Client: The target is a BON domain-containing protein from Methylobacteriaceae: MEDRYLRRFVVDELDYDPRVTAAHIGVAVENGVVTLTGHVASYAEKATAERIAMHVRGVRAVVDGVEVRYPDDCRIGDEELADRCVRAIAWDVTVPPGSVEIKVEKGCVTLSGWVERYDQKAAAERALRRLAGVADIVNLVGVCPAHNEAQA

My starting minibinder is: MSLKDIPKSLKRKILRALQRKEGDDLMDYSIEPSENDPNVIIAEVESASDEGPIFYYFQYISDDEIKLIIRVEIIKSR

Backbone model:
């Protein structure tokens, strides 16, 4: 599929989905690799846009350069964001208590710590993805499965 | 009402947890019940690293038992 037709498909899919306001998203395609640029109003929209583009037939990879820009009246301070992150993680039954730590800087939330399974790592990130005020999520949680399986 | 007066036994357990994690970097701390959840105790910690405040969230279980929920560090820009 030629890149210009693939670009049109990606643009149409982004415009169709009501969860994403695509007015400020730029799309470029080269050799089946989609690059997204521009900005959206929430991290949830950024993540959704990337997923939509990745699932378009013929797309080989997505480079997600979309910036999250909350309106000034919707911005929250890092202390309030941290508290919201704690509540989201604490209520998630999949994330073991005490297994994860967070750092918050200018809306960027960094997850760290250790869990036994990948679904626990993924659950921690998923809990934060939907929060208002998140500009970015960096998931550095390590996964340490049973040792003897890794050595056998 | 949340825990207005945290038992001394719980405060001592919390302090041990702070000291174990922060070590010699522990400069100052305060321990307060959460305004948002009556079963949560929050310790605000000042560390020698001085990048910004650290908060520990503990689940209150009983007068003899707490459990760490999460440690949070907020990075202040210069």
């Amino acid at each position: 599929m030629e890149d210009r037709y693939l670009r049109r498909f990606v643009v149409d899919e982004l415009d169709y989905d009501p969860r994403v306001t695509a007015a400020h998203i730029g799309v470029a395609v080269e050799n089946g690799v989609v690059t997204l640029t521009g900005h959206v109003a929430s991290y949830a929209e950024k993540a959704t846009a990337e997923r939509i583009a990745m699932h378009v037939r013929g797309v080989r990879a997505v480079v997600d350069g979309v910036e999250v820009r909350y309106p000034d009246d919707c911005r929250i301070g890092d202390e309030e964001l941290a508290d919201r992150c704690v509540r989201a993680i604490a209520w998630d039954v999949t994330v073991p208590p005490g297994s994860v730590e967070i750092k918050v800087e200018k809306g960027c939330v960094t997850l760290s710590g250790w869990v036994e399974r990948y679904d626990q790592k993924a659950a921690a990130e998923r809990a934060l993805r939907r929060l208002a005020g998140v500009a970015d999520i960096v998931n550095l949680v390590g996964v340490c499965p049973a040792h003897n399986e890794a050595q056998a | 009402m949340s825990l207005k007066d945290i038992p001394k036994s719980l405060k001592r357990k919390i302090l041990r947890a702070l000291q174990r994690k922060e070590g010699d970097d522990l400069m100052d701390y305060s321990i307060e019940p959460s305004e948002n959840d009556p079963n949560v105790i929050i310790a605000e910690v000042e560390s020698a690293s001085d990048e910004g405040p650290i908060f520990y969230y503990f689940q209150y279980i009983s007068d003899d038992e707490i459990k760490l929920i999460i440690r949070v560090e907020i990075i202040k820009s210069r």

Where do they meet?

Consultant: The binder's fourth strand pairs with the target's backbone from G98 to V104, and its side chains reach the target's helical stretch from D78 to A90. Every structure and binding outcome here is computed, not measured.

Client: On that binder strand, I69 touches target A90, and R71 forms a salt bridge with target E101. Verdict on I69S/R71Y?

Consultant: Predicted to be strongly detrimental, with no reliable binding mode. Losing either the hydrophobic contact or the charge pair could be responsible.

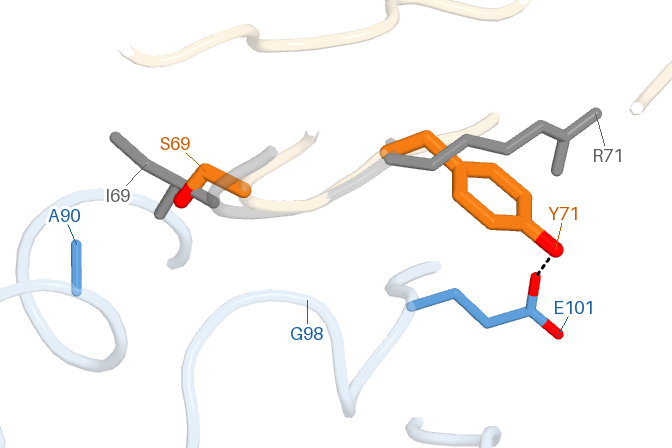
Binder I69S/R71Y near target A90, G98 and E101, with old side chains gray, new ones orange and target residues blue. Throughout, dashed lines are the polar contacts of just the one model drawn; the discussion ignores those that don't recur across predictions.

Client: Binder F55, on strand three, grazes target E79; E73 pairs with the backbone of target I102 and V104 and touches K103. Does F55Y/E73D improve binding?

Consultant: No, predicted binding is about the same. Y55 hydrogen-bonds to E79 without evident benefit, and D73 keeps the old contacts.

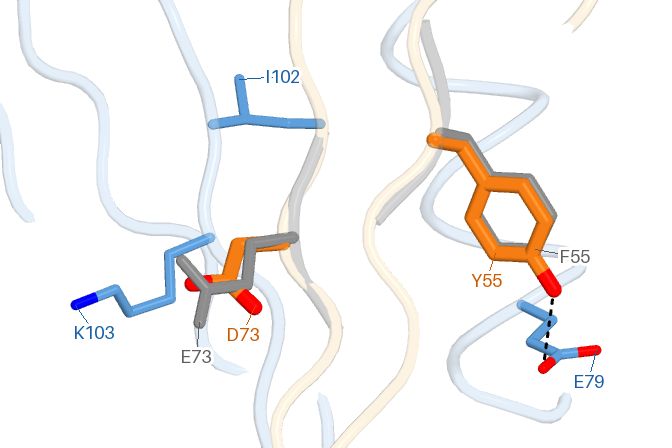
F55Y/E73D near target E79, I102 and K103.

Client: Binder loop residue N36 brushes target D83 and R87, while V72 rests on target I102. Would N36D/V72F bind better or worse?

Consultant: Neither, as modelled. D36 pairs with R87 and F72 also reaches A82 and V86, but losses elsewhere, including binder Y57's hydrogen bond to D83, may offset that.

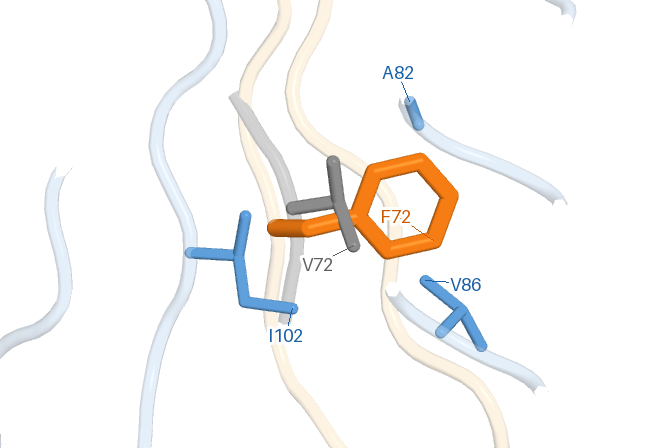
V72F near target A82, V86 and I102.

Client: Binder loop residue P53 skims target E79, and I74 lies against D78, E79 and A82. Verdict on P53A/I74F?

Consultant: Detrimental in the prediction, with no dependable placement. The ring may be too bulky, or losing proline may loosen the loop.

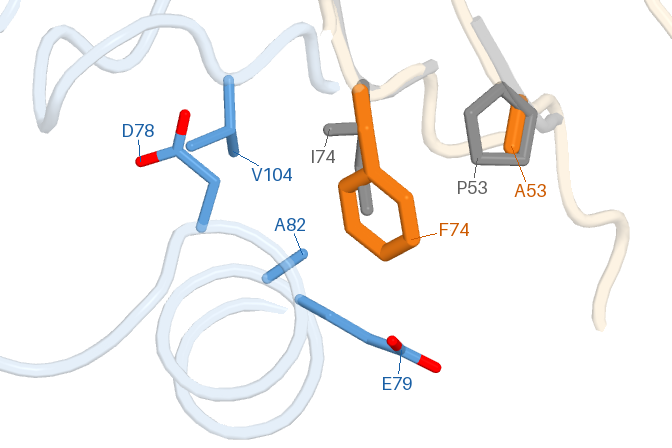
P53A/I74F near target D78, E79, A82 and V104.

Client: K21, in the binder's first helix, forms a salt bridge with target E101. Does K21F/I74H improve binding?

Consultant: No, a large predicted regression, and the docking becomes uncertain. Phenylalanine cannot pair with glutamate, and histidine may fit poorly where isoleucine sat.

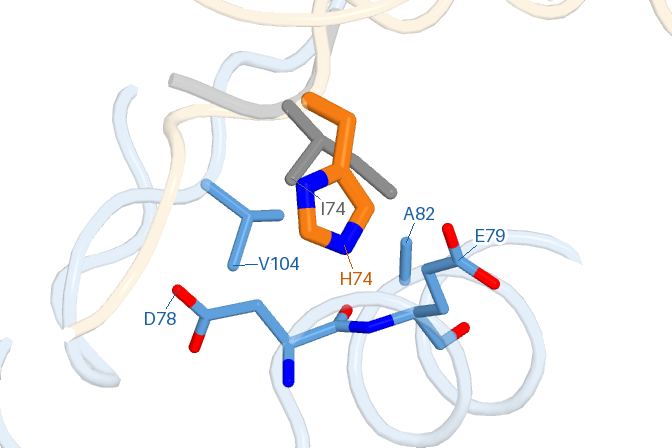
I74H overlaid on the earlier pose, near target D78, E79, A82 and V104.

Client: Binder I69 and E73 touch target A90 and K103, respectively. Would I69L/E73N bind better or worse?

Consultant: About the same, computationally. Both keep their contacts, though Y57's hydrogen bond disappears. Leucine apparently substitutes well, and position 73 need not be charged.

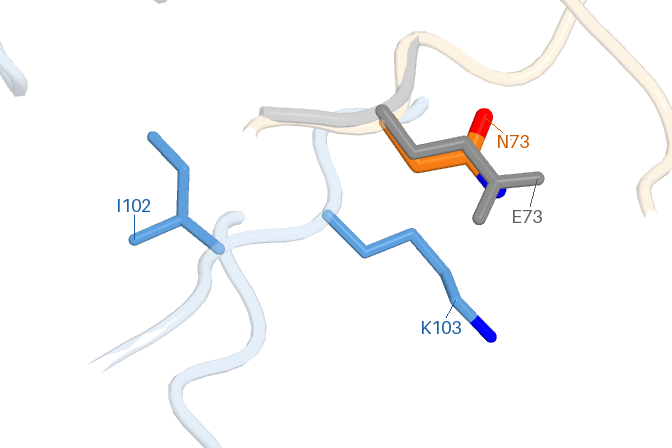
E73N near target I102 and K103.

Client: Verdict on R71A/I74P, at the binder residues facing target E101 and A82?

Consultant: Predicted to be very detrimental, with no trustworthy complex. Alanine gives up the salt bridge, and proline may distort the pairing strand.

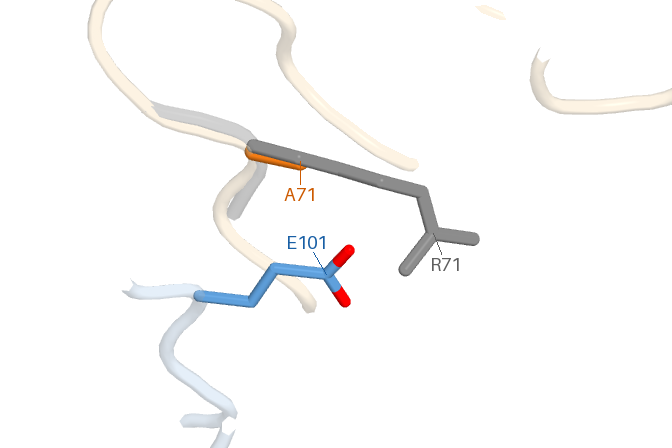
R71A overlaid on the earlier pose, near target E101.

Client: Binder Y57, on strand three, bonds to target D83 and leans on V86. Does K21L/Y57I, which also replaces an E101 partner, improve binding?

Consultant: No, predicted binding falls sharply and no clear arrangement emerges. Neither replacement can make its predecessor's polar interaction, so either could matter.

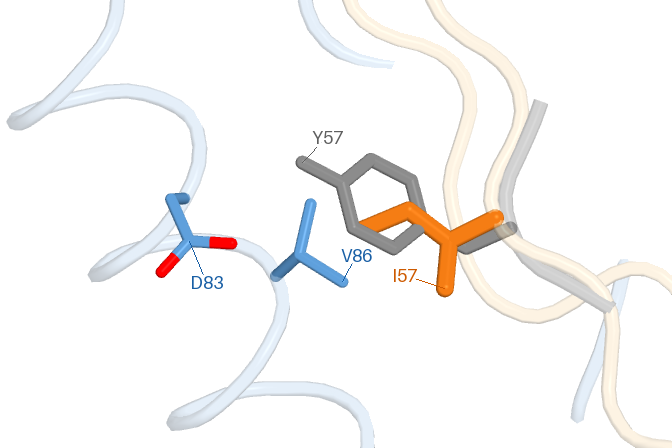
Y57I overlaid on the earlier pose, near target D83 and V86.

Client: Would Y57R/I69N, changing the binder's contacts with target D83, V86 and A90, bind better or worse?

Consultant: Far worse, the prediction says, with no settled position. Polar replacements probably suit V86 and A90 poorly, and arginine might also repel target R87.

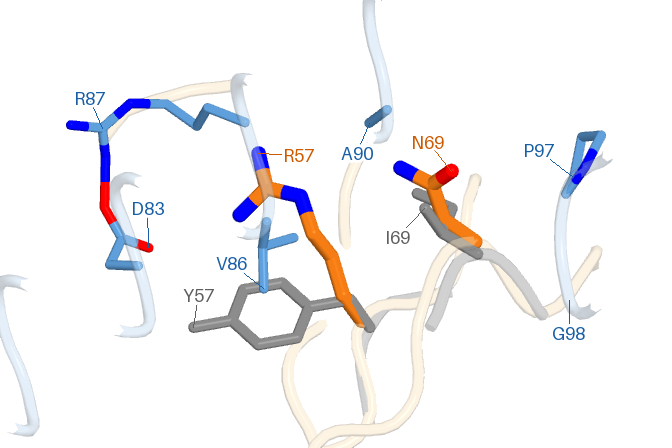
Y57R/I69N overlaid on the earlier pose, near target D83, V86, R87 and A90.

Client: Verdict on V72K/E73A, where the binder touches target I102 and K103?

Consultant: Strongly detrimental as modelled, without a credible fit. I suspect lysine's charge among hydrophobic neighbors, though alanine may contribute.

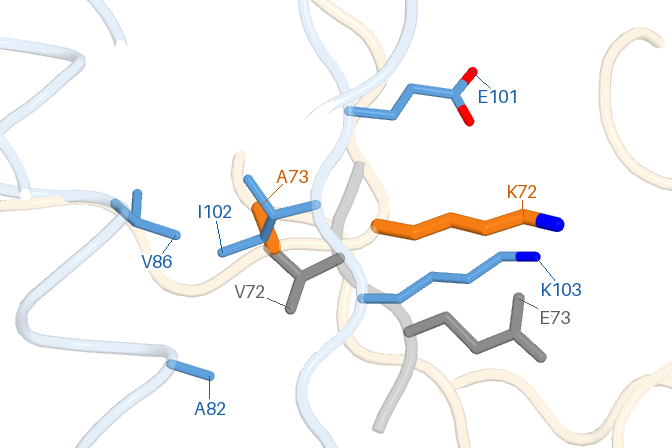
V72K/E73A overlaid on the earlier pose, near target V86, I102 and K103.

Client: Binder I70 nestles against target V86, I89 and V100. Does I70K/I74V, also changing the residue beside A82, improve binding?

Consultant: No, a large predicted regression, leaving the placement unresolved. Burying lysine in that hydrophobic patch is probably costly; valine's share is unknown.

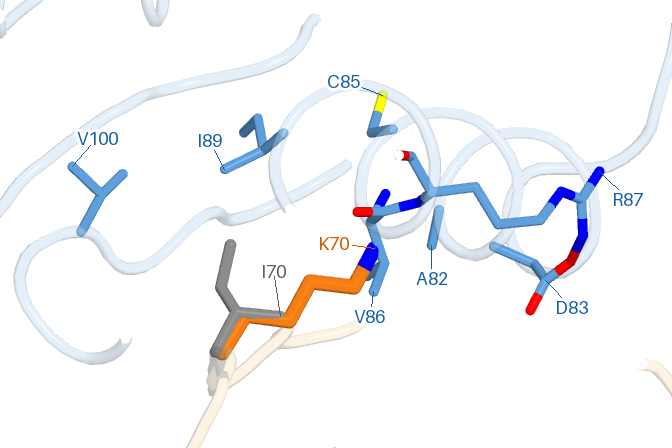
I70K overlaid on the earlier pose, near target V86, I89 and V100.

Client: Would V72Y/E73D, again opposite target I102 and K103, bind better or worse?

Consultant: Much worse in the prediction, with no convincing complex. D73 and F72 each appear in neutral candidates, so tyrosine's hydroxyl is the likelier problem.

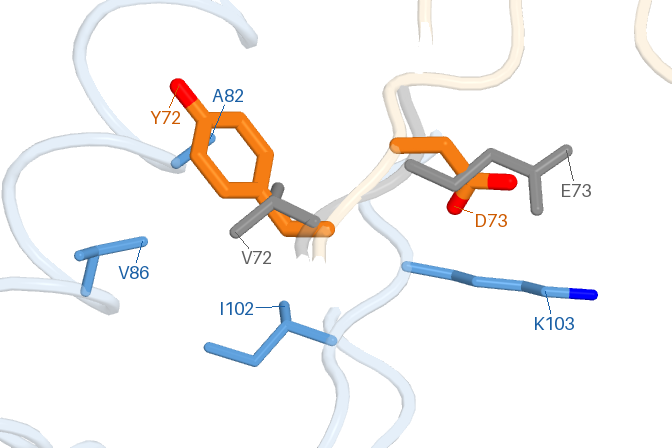
V72Y/E73D near target A82, V86, I102 and K103.

Client: Binder I75 bonds to target V104's backbone and touches E105. Verdict on V72K/I75V, which also alters the I102 contact?

Consultant: Predicted to be very detrimental, again without reliable docking. Both K72 candidates fare badly, which points toward lysine without clearing V75.

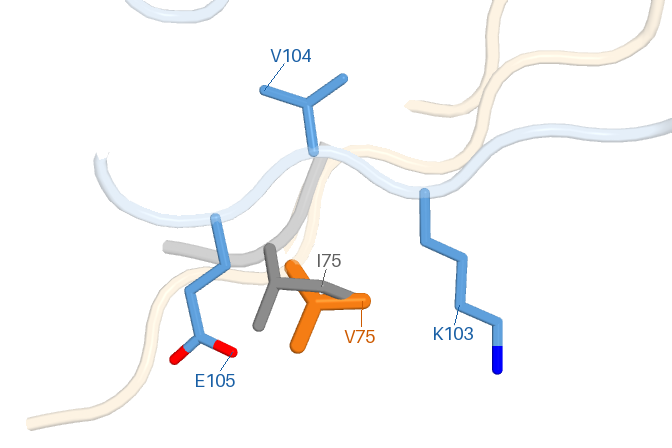
I75V overlaid on the earlier pose, near target K103, V104 and E105.

Client: Binder loop residue S34 has no consistent target contact, and E73 touches target K103. Does S34D/E73D improve binding?

Consultant: Yes, a predicted improvement, and this becomes the current lead. D34 forms a salt bridge with target R87, while D73 keeps the same partners. That new charge pair is the likelier cause, though it is not isolated.

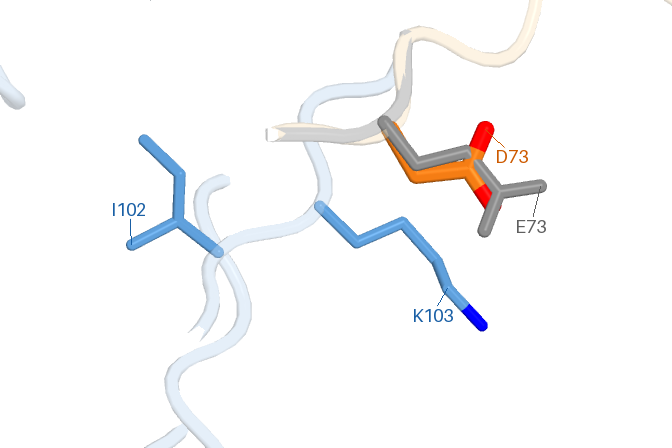
E73D near target I102 and K103.

Client: Binder I70 covers target V86, I89 and V100; I75 now touches K103 and E105. Would I70A/I75M bind better or worse than the current lead?

Consultant: Far worse, as computed. A70 reaches only V86, and M75 loses K103. Leaving the hydrophobic patch underfilled is a plausible cause.

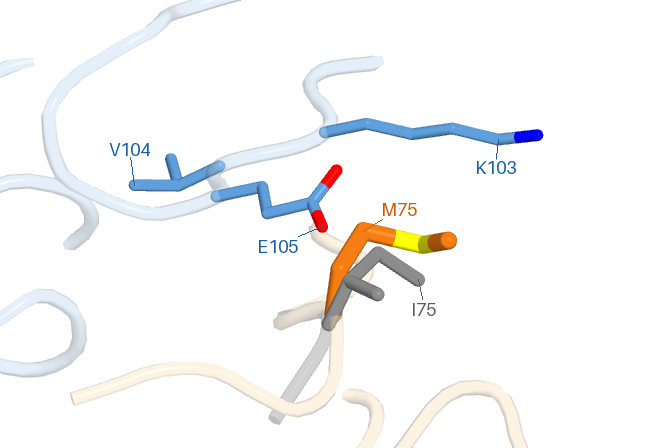
I75M near target K103, V104 and E105.

Client: Binder N36 now just grazes target R87, and V72 still meets I102. Verdict on N36K/V72A?

Consultant: Predicted to be beneficial, so both mutations join the current lead. K36 forms a salt bridge with target D83, despite lying against the similarly charged R87, and A72 still touches I102. The bridge may outweigh the repulsion, or the smaller alanine may ease the fit.

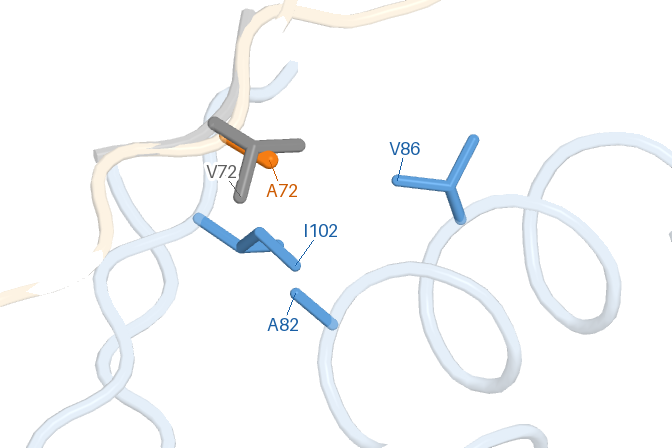
V72A near target A82, V86 and I102.

Client: Binder K21 pairs with target E101, and D73 touches K103. Does K21R/D73E improve binding?

Consultant: Yes, predicted binding improves, and both carry forward. R21 and the restored E73 keep the same partners, while binder K67 and L68 gain contact with target P97 and G98. The contacts don't reveal which mutation helps.

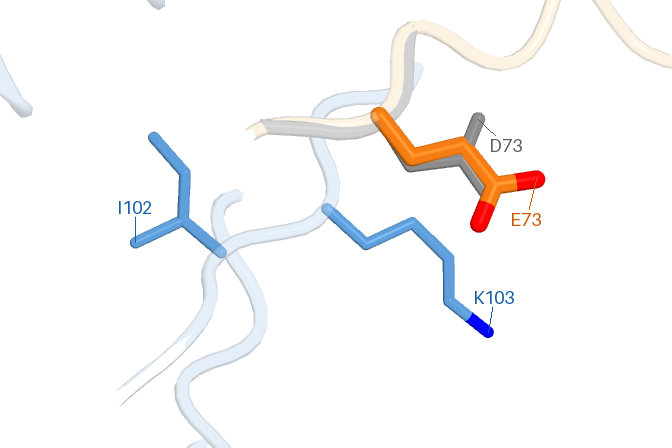
D73E near target I102 and K103.

Client: Binder F55 now rests against target E79, and E73 against K103. Would F55L/E73G bind better or worse?

Consultant: Worse than the current lead, in the prediction. Both side-chain contacts vanish, although the backbone bonds at 73 remain. Those losses, or glycine's flexibility, could explain it.

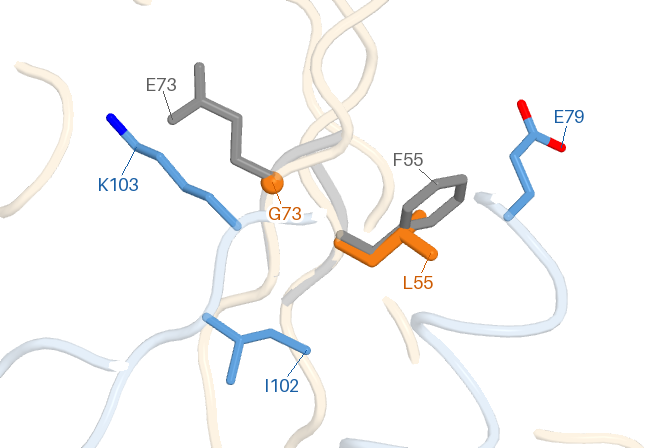
F55L/E73G near target E79, I102 and K103.

Client: Verdict on Y57F/E73K, at the binder's contacts with target D83, V86 and K103?

Consultant: Predicted to be detrimental. F57 keeps V86 but cannot hydrogen-bond to D83. K73 keeps its backbone bonds but loses K103, perhaps through charge repulsion.

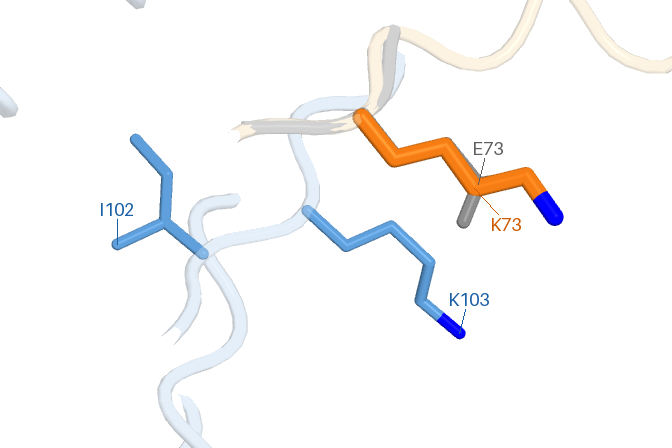
E73K near target I102 and K103.

Client: Which design is best overall?

Consultant: The one carrying K21R/S34D/N36K/V72A, predicted to bind far better than the start, with a confidently modelled interface: MSLKDIPKSLKRKILRALQRREGDDLMDYSIEPDEKDPNVIIAEVESASDEGPIFYYFQYISDDEIKLIIRAEIIKSR

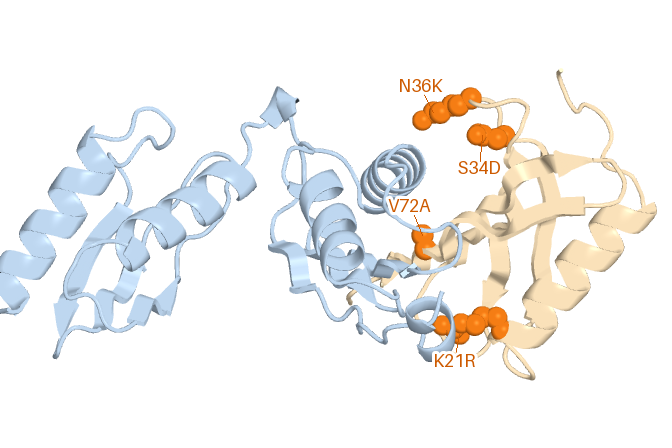
The final complex, with the target pale blue, the binder pale orange and side chains differing from the start as orange spheres.

Client: So what does this target want from a binder?

Consultant: The predictions favor an intact strand at binder positions 68 to 75, paired with target G98, I102 and V104. Its hydrophobic contacts come from isoleucine or leucine at 69, isoleucine at 70 against V86, I89 and V100, a nonpolar residue such as alanine at 72, and isoleucines at 74 and 75.

Around that strand, they favor complementary charges: binder R21 and R71 for target E101, D34 for R87, and K36 for D83. They also favor an aromatic ring at 55, tyrosine at 57, and an acidic or amide side chain at 73.

They disfavor polar residues at 69, lysine or alanine at 70, lysine or tyrosine at 72, glycine or lysine at 73, rings at 74, and removing E101's positive partners. Since the mutations come in pairs, each single-position preference remains an inference.